A helical minibinder against a PPC domain-containing protein

The site on this PPC domain-containing protein posed a problem of charge. Its helices, strands and loops offered an exposed surface rich in carboxylates, interrupted by arginines and aromatic rings, and whatever bound there had to compete with water for the polar groups. The effects described here are predictions from a structural model, plausible but untested, and the structures too were computed.

Target sequence: MRSTLINTGRTFMLALDHGEDFFTGLTAFCSEQGIRAGFIPSFVGGFSTARLVGSCTPLANPEAPLWEEITVETLEALGGGTLAWDTEEEHLAPHIHVAAGLKGDSAHGRVSHLLDATVQFICEIPIIEVLGSENRPGLTRRRAAELYDVPLLGFGTGL

Starting binder: SDEKAFMEREARLSYLYRELSFVRDLYFSARANGDSPEVVDKYAAEIEELREQIRAIRAEEAREN

Structure prediction before any mutation:
């Protein structure tokens, strides 16, 4: 277990409009506001399309693919995640999961990691900034060789 | 316009960073699964091409600022 005290900065409400690329809108907003770390406690919205990926391995079978993806269409979603600075590639790396209800399949939700999405109607996204120092964002993201090189959350005061 | 150029650049970077992250997941999965050197090298080449495209856009951005 690892933990750190975080200091929050500004709190924003971001509305993404119909037809916007979800991640493009999110990262452009963060870039404009100088947000290099933060979290999204929850958001609501709709997507005309979304790409989701679920974990397959290495937790049970290292010989299977680590990641499987699906594309779904016409959905309403509850989501949330973290915004952390990728120290290796030097950009904001969002980590977003959604719980999605599909049109015509309301009893079968899709819940996993969001790779891509196109906004349908609106997405309403509260963003809480996490403060860091001048040269160290408060939350970082780095691939951990000790854990199958998956991207892990790190803290601005250390690894 | 300046706003349009900014959004177009952000859209290109957002796409490339997402593809880079996903291709790196595939690369590490292939290594962990003991996939052939040809498969592993293909992903490594894709990673380097994505990084080159990102570097080119970043250099373009730096000249404008």
């Amino acid at each position: 277990m690892r933990s750190t005290l975080i200091n929050t900065g500004r709190t924003f409400m971001l509305a993404l409009d119909h037809g916007e690329d979800f991640f493009t809108g999110l990262t452009a907003f963060c870039s404009e506001q100088g947000i290099r770390a933060g979290f999204i406690p929850s958001f609501v919205g709709g997507f005309s399309t979304a790409r989701l990926v679920g974990s397959c391995t290495p937790l049970a079978n290292p010989e299977a693919p680590l990641w499987e993806e699906i594309t779904v269409e016409t959905l309403e979603a509850l989501g949330g995640g973290t915004l952390a600075w990728d120290t290796e590639e030097e950009h904001l790396a969002p980590h977003i999961h959604v719980a999605a209800g599909l049109k015509g399949d309301s009893a079968h939700g899709r819940v996993s990691h969001l790779l891509d999405a196109t906004v349908q109607f609106i997405c309403e996204i509260p963003i809480i900034e996490v403060l860091g120092s001048e040269n160290r964002p408060g939350l970082t993201r780095r691939r951990a060789a000790e854990l199958y090189d998956v991207p892990l959350l790190g803290f601005g005061t250390g690894l | 316009s300046d706003e349009k150029a900014f959004m177009e650049r952000e859209a290109r970077l957002s796409y490339l960073y997402r593809e880079l992250s996903f291709v790196r997941d595939l690369y590490f999965s292939a290594r962990a699964n003991g996939d052939s050197p040809e498969v592993v090298d293909k992903y490594a080449a894709e990673i380097e091409e994505l990084r080159e495209q990102i570097r080119a856009i970043r250099a373009e951005e730096a000249r404008e600022n």

The binder laid its first helix across the site, with Arg51 and Arg58 reaching in from its second. Each variant was made from the best design so far, the template, and compared with it. All mutations were in the binder.

The first variant had glutamate in place of Ala11, methionine in place of Arg18, tyrosine in place of Phe22 and leucine in place of Phe28. Its predicted complex seemed far more loosely bound, with no reliable pose. Methionine could not reproduce the salt bridges from Arg18 to target Asp21 and Asp116, a plausible cost, though the other mutations may have contributed.

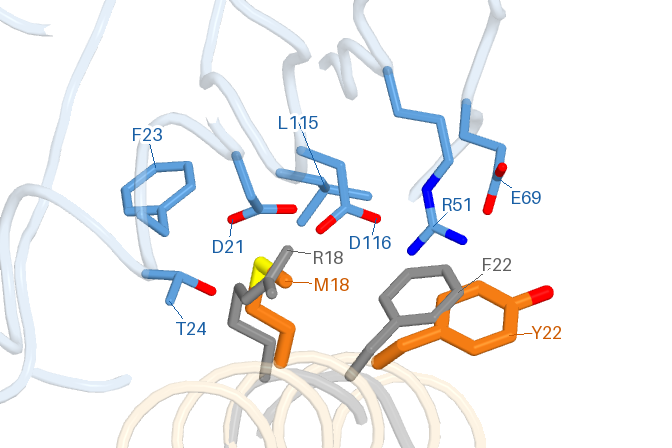
Methionine at 18 and tyrosine at 22, overlaid on the template pose near target Asp21, Asp116 and Leu115, with old side chains gray, new ones orange and target residues blue. Only one of the repeated predictions is pictured each time, with dashes for its possible hydrogen bonds; the discussion ignores those that don't recur across predictions.

When alanine in place of Glu10 and lysine in place of Phe28 were introduced, predicted binding was greatly weakened. Glu10 had rested against target Ala28, and Phe28 against target Arg143 and Asp149. No new arrangement was clear, but trading a ring for a positive charge beside that arginine may have been costly.

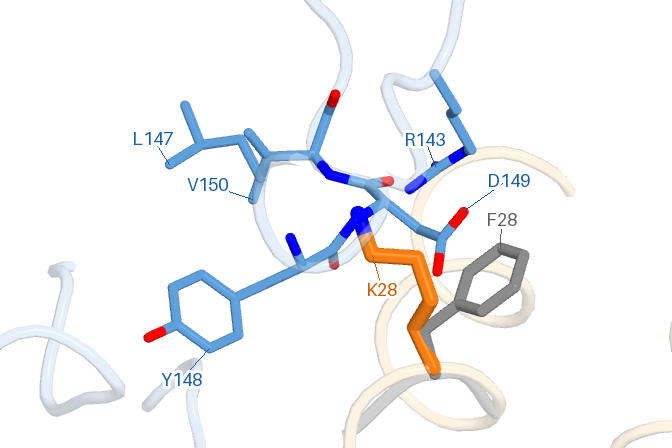
Lysine at 28, overlaid on the template pose near target Arg143, Tyr148 and Asp149.

The binder bearing only tyrosine in place of Arg18 was predicted to engage the target much less tightly. Its placement became uncertain. A ring might have suited target Phe23, which the arginine had touched, but it offered no charge to target Asp21 and Asp116.

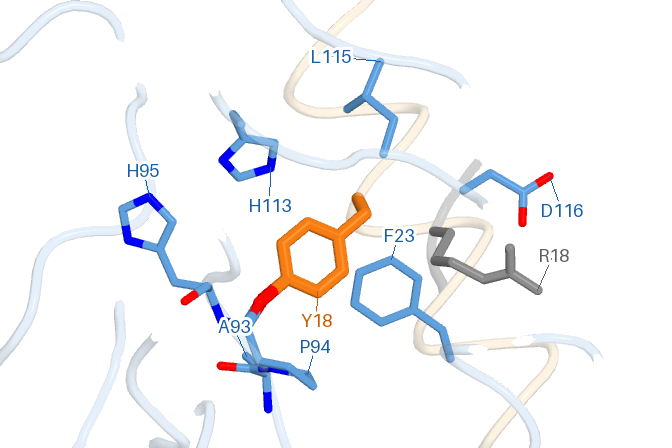
Tyrosine at 18 with target Phe23, Leu115 and Asp116.

With aspartate in place of Arg24, the modelled binder held the target far more loosely. Arg24 had paired with target Glu88 and Glu89 despite lying close to target Arg143. No dependable pose emerged, and repulsion from the glutamates probably outweighed any attraction to the arginine.

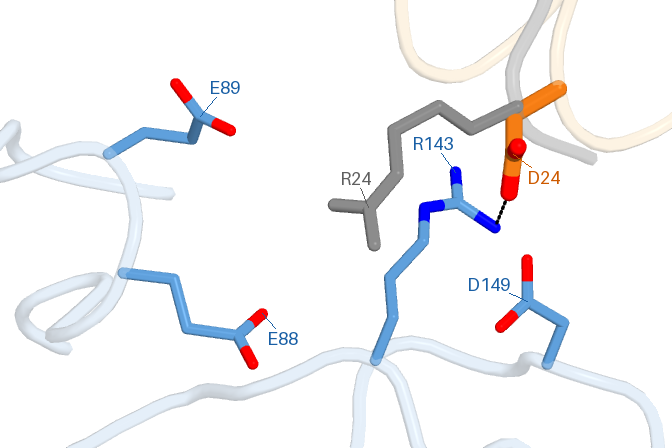
Aspartate at 24 with target Glu88, Glu89 and Arg143.

Phenylalanine in place of both Tyr17 and Asp25 was predicted to roughly preserve affinity. Phe17 stayed against target His91 and also touched target Glu89. Phe25 gave up the salt bridge to target Arg143 while extending the packing from target Trp67 to Val150 and Pro151, and binder Ser21 lost its backbone hydrogen bond with that arginine. Nonpolar gains may have balanced polar losses, and the template stayed as it was.

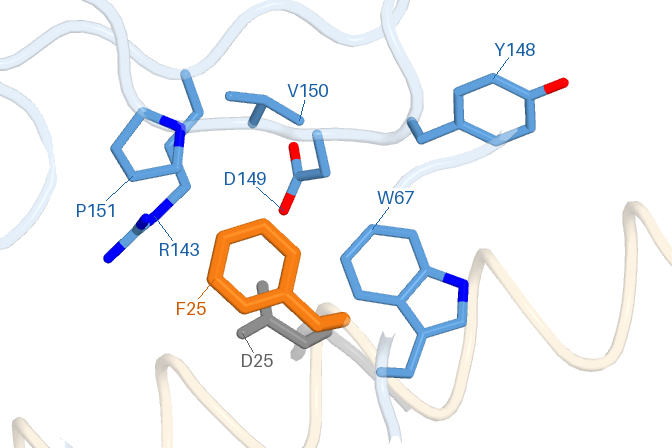
Phenylalanine at 25 with target Trp67, Arg143, Val150 and Pro151.

The next variant combined phenylalanine in place of Glu19, arginine in place of Phe22, aspartate in place of Arg24 and tyrosine in place of Arg51. The model estimated sharply diminished binding and could not settle on a pose. Glu19 had paired with the target's own Arg51, while binder Arg24 and Arg51 had shared target Glu88 and Glu89. All that pairing was removed, and Asp24 had already been damaging alone.

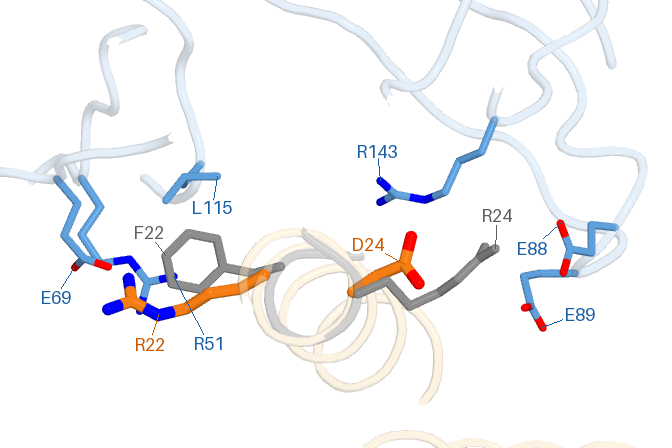
Aspartate at 24 and arginine at 22, overlaid on the template pose near target Glu69, Glu88, Glu89 and Leu115.

With aspartate in place of Ser14, the predicted complex seemed more loosely bound, and its geometry was uncertain. The serine had sat against target Thr24. A larger, charged group may have been hard to accommodate there, with target Asp21 nearby.

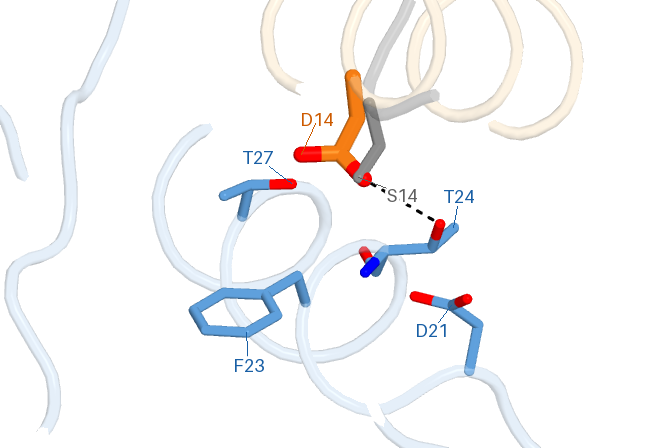
Aspartate at 14 with target Asp21, Thr24 and Thr27.

When lysine in place of Arg18 was introduced, predicted binding improved, and this became the template. Lysine kept the salt bridges to target Asp21 and Asp116 but leaned on Asp116 instead of target Phe23, while binder Phe28 picked up target Tyr148. Keeping the charge probably explained why lysine was tolerated, though the reason for the gain was less evident.

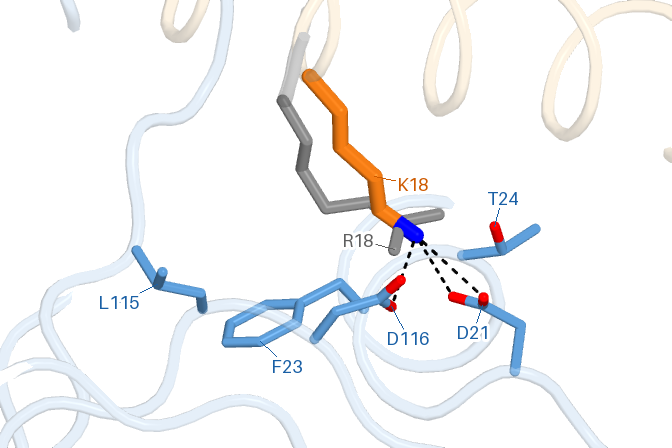
Lysine at 18 with target Asp21, Phe23 and Asp116.

The binder bearing proline in place of Tyr17, isoleucine in place of Arg24, serine in place of Asn33 and valine in place of Arg58 was predicted to engage the target far less tightly. It had no convincing pose. Proline likely disturbed the helix where Tyr17 had met target His91, isoleucine could not pair with target Glu88 and Glu89, and valine could not replace the hydrogen bond to the backbone of target Glu90.

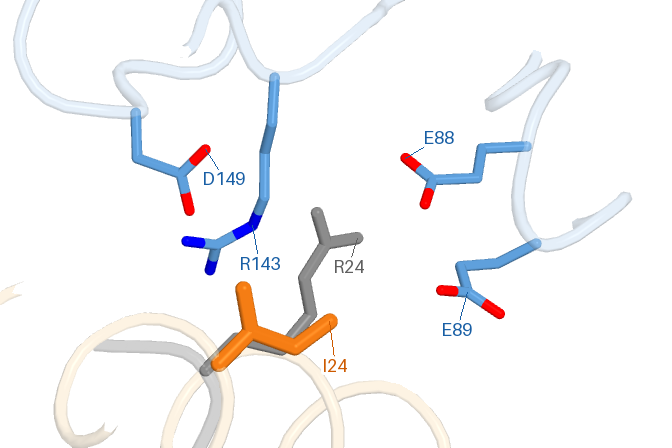
Isoleucine at 24, overlaid on the template pose near target Glu88, Glu89 and Arg143.

With glutamate in place of Leu20, the modelled binder held the target much more loosely and lost its defined position. Leucine had lain against target Glu89, so the mutation presumably forced like charges together.

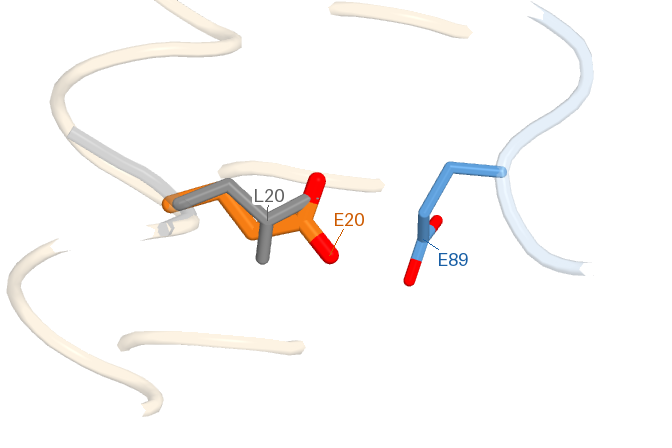
Glutamate at 20, overlaid on the template pose near target Glu89.

Aspartate in place of Glu10, together with serine in place of Arg58, was predicted to reduce affinity greatly. The pose was unresolved. Both side chains became shorter, perhaps too short for position 10 to reach target Ala28 or position 58 to reach the backbone of target Glu90.

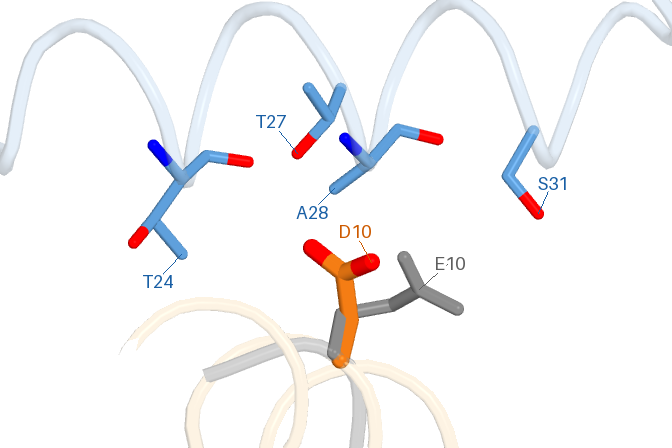
Aspartate at 10, overlaid on the template pose near target Thr27, Ala28 and Ser31.

The model estimated that phenylalanine in place of Tyr17, with lysine in place of Arg24, boosted binding, and both were carried forward. Phe17 remained on target His91 but lost the tyrosine's hydrogen bond to the backbone of target Glu89, which binder Arg58 now bonded instead. Lys24 kept the salt bridges to target Glu88 and Glu89 and added packing against the latter. Neither mutation could be credited separately.

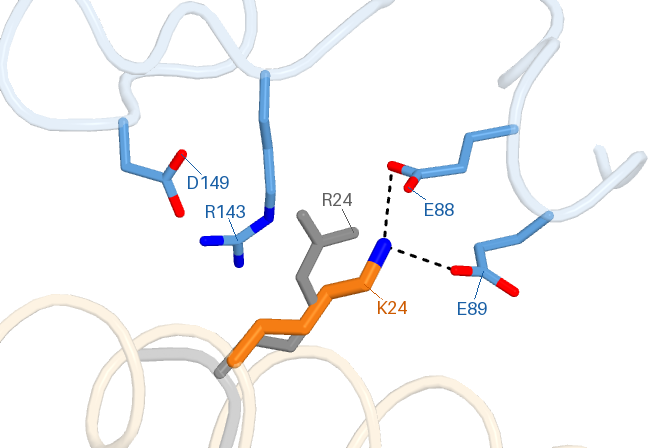
Lysine at 24 with target Glu88, Glu89 and Arg143.

With leucine in place of Glu10, tryptophan in place of both Phe17 and Leu20, and serine in place of Asn33, the predicted complex seemed far looser. No pose could be trusted. The bulky indoles may have crowded target His91 and Glu89, and serine may have fallen short of the backbone of target Pro62 and Glu63, to which Asn33 had hydrogen-bonded.

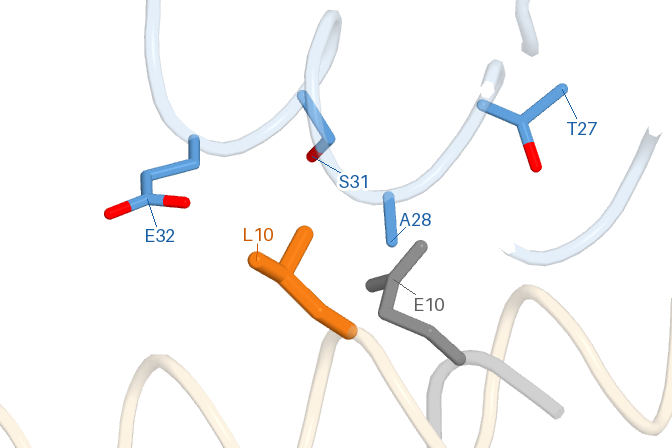
Leucine at 10 with target Ala28, Ser31 and Glu32.

When leucine in place of Phe17 was introduced alone, predicted binding was greatly weakened. Leucine still touched target His91, and contacts elsewhere changed only modestly, so they did not explain the size of the loss. A flat ring may fit the histidine better than a branched chain does.

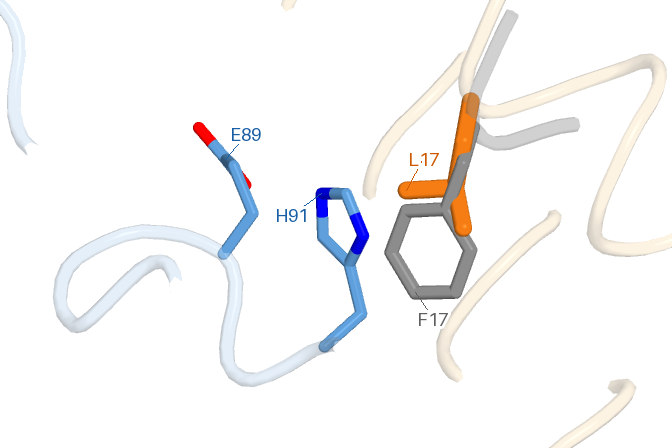
Leucine at 17 with target Glu89 and His91.

The binder bearing arginine in place of both Glu3 and Lys18, histidine in place of Phe22 and tyrosine in place of Phe28 was predicted to engage the target more tightly, and it became the template. Arg3 formed a salt bridge to target Glu32 where glutamate had made no lasting contact. Arg18 kept target Asp21 and Asp116 as partners, regained target Phe23 and hydrogen-bonded to target Thr24. His22 only grazed target Glu69, and Tyr28 lay against target Arg143 and Asp149. The new charge pair was an appealing explanation, but the gain belonged to the set, especially as lysine had earlier outperformed arginine at 18.

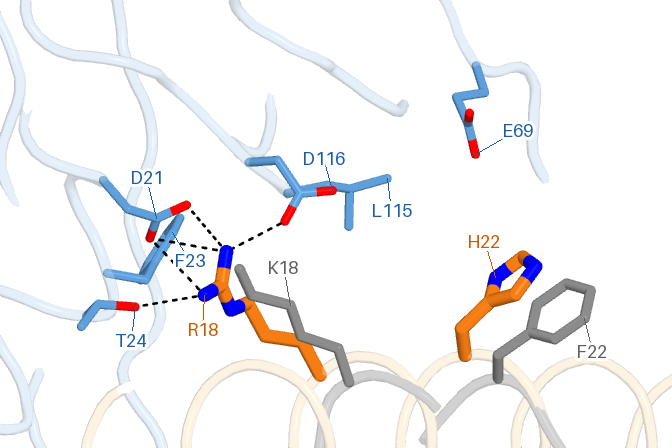
Arginine at 18 and histidine at 22 with target Asp21, Phe23, Thr24, Glu69 and Asp116.

With asparagine in place of Ser14 and tyrosine in place of Phe17, the modelled binder held the target more loosely. Asn14 stayed on target Thr24 and added a hydrogen bond to target Thr27, while Tyr17 kept target His91 but lost its packing on target Glu89. The extra hydrogen bond apparently did not compensate for the cost of one or both mutations.

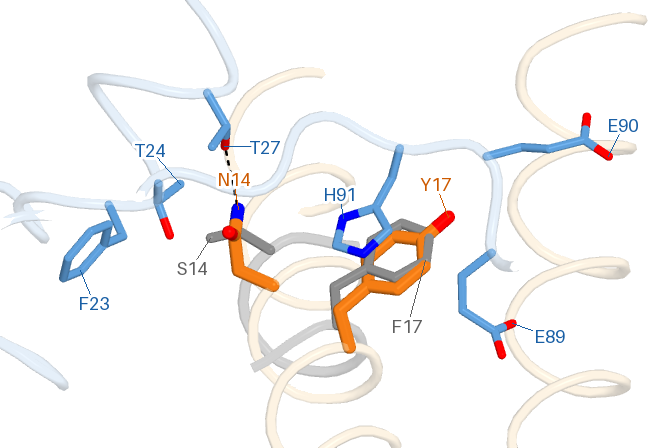
Asparagine at 14 and tyrosine at 17 with target Thr24, Thr27, Glu89 and His91.

Glutamine in place of Phe17, aspartate in place of Lys24, valine in place of Asn33 and leucine in place of Arg58 were together predicted to reduce affinity severely. The model gave no credible pose. The variant lacked the ring on target His91 and the side-chain donor to the backbone of target Glu89 and Glu90, and it again set an acid against target Glu88 and Glu89.

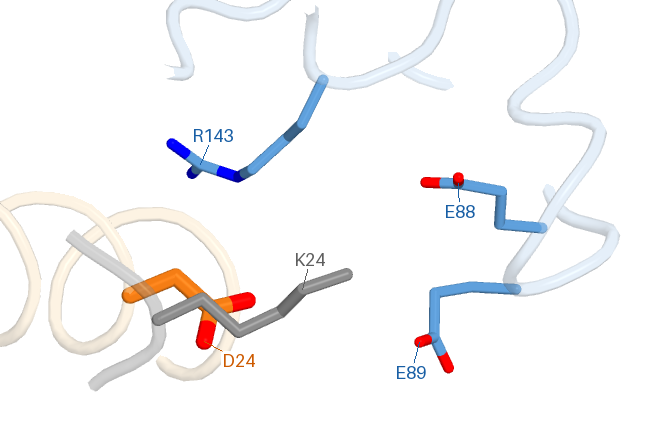
Aspartate at 24 with target Glu88, Glu89 and Arg143.

Another variant carried tyrosine in place of both Phe17 and Arg51, methionine in place of Asp25 and asparagine in place of Arg58. The model estimated greatly diminished binding, in a shifted pose. Tyr17 kept its packing, and Met25 exchanged the salt bridge to target Arg143 for contact with target Trp67, Val150 and Pro151. Tyr51 offered a hydrogen bond to target Glu89 where arginine had made salt bridges, Asn58 made no lasting contact, and binder Arg18 lost target Asp21. Since a similar exchange at 25 had been tolerated earlier, losing the second helix's arginines was the likelier cause.

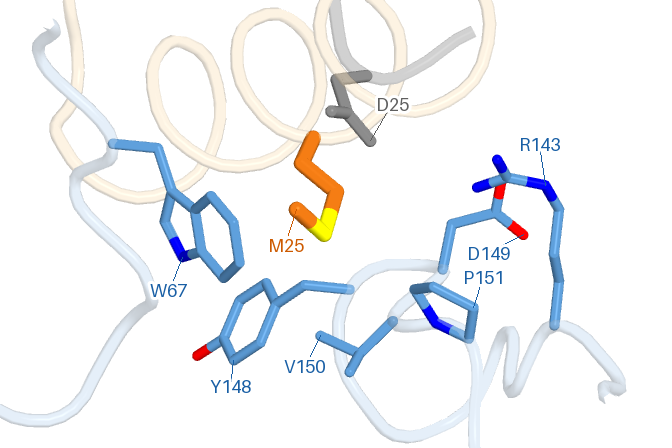
Methionine at 25 with target Trp67, Arg143, Val150 and Pro151.

The best design overall differed from the start by Arg3, Phe17, His22, Lys24 and Tyr28, with position 18 back at arginine. It was predicted to bind far better than the starting design, through a confidently modelled interface.

Final binder: SDRKAFMEREARLSYLFRELSHVKDLYYSARANGDSPEVVDKYAAEIEELREQIRAIRAEEAREN

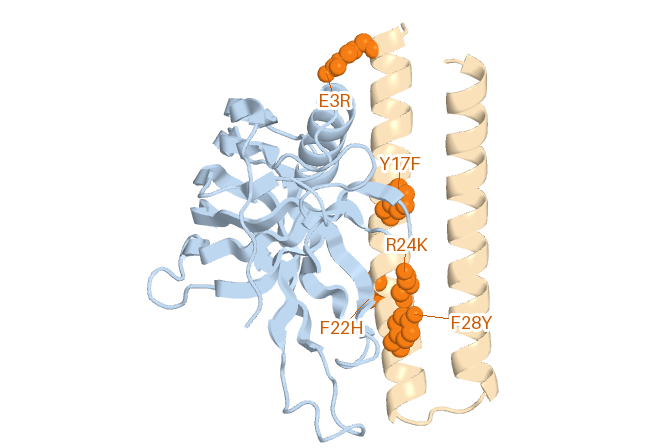
The final complex, with the target pale blue, the binder pale orange and the side chains that differ from the start as orange spheres.

The predictions favored, above all, long basic side chains facing the target's carboxylates: arginine or lysine at binder position 18 for target Asp21 and Asp116, and at 24 for target Glu88 and Glu89. Between these they favored phenylalanine at 17, against target His91. Single mutations also supported leucine at 20 and serine at 14 over acidic replacements. Less directly, because these positions changed only alongside others, the predictions favored arginines at 3, 51 and 58, glutamate at 10, and an aromatic ring at 28 against target Arg143 and Asp149. Position 25 seemed to accept either an acid or a nonpolar ring. What they argued against was an acid at 14, 20 or 24, loss of the positive charge at 18, and loss of the ring at 17.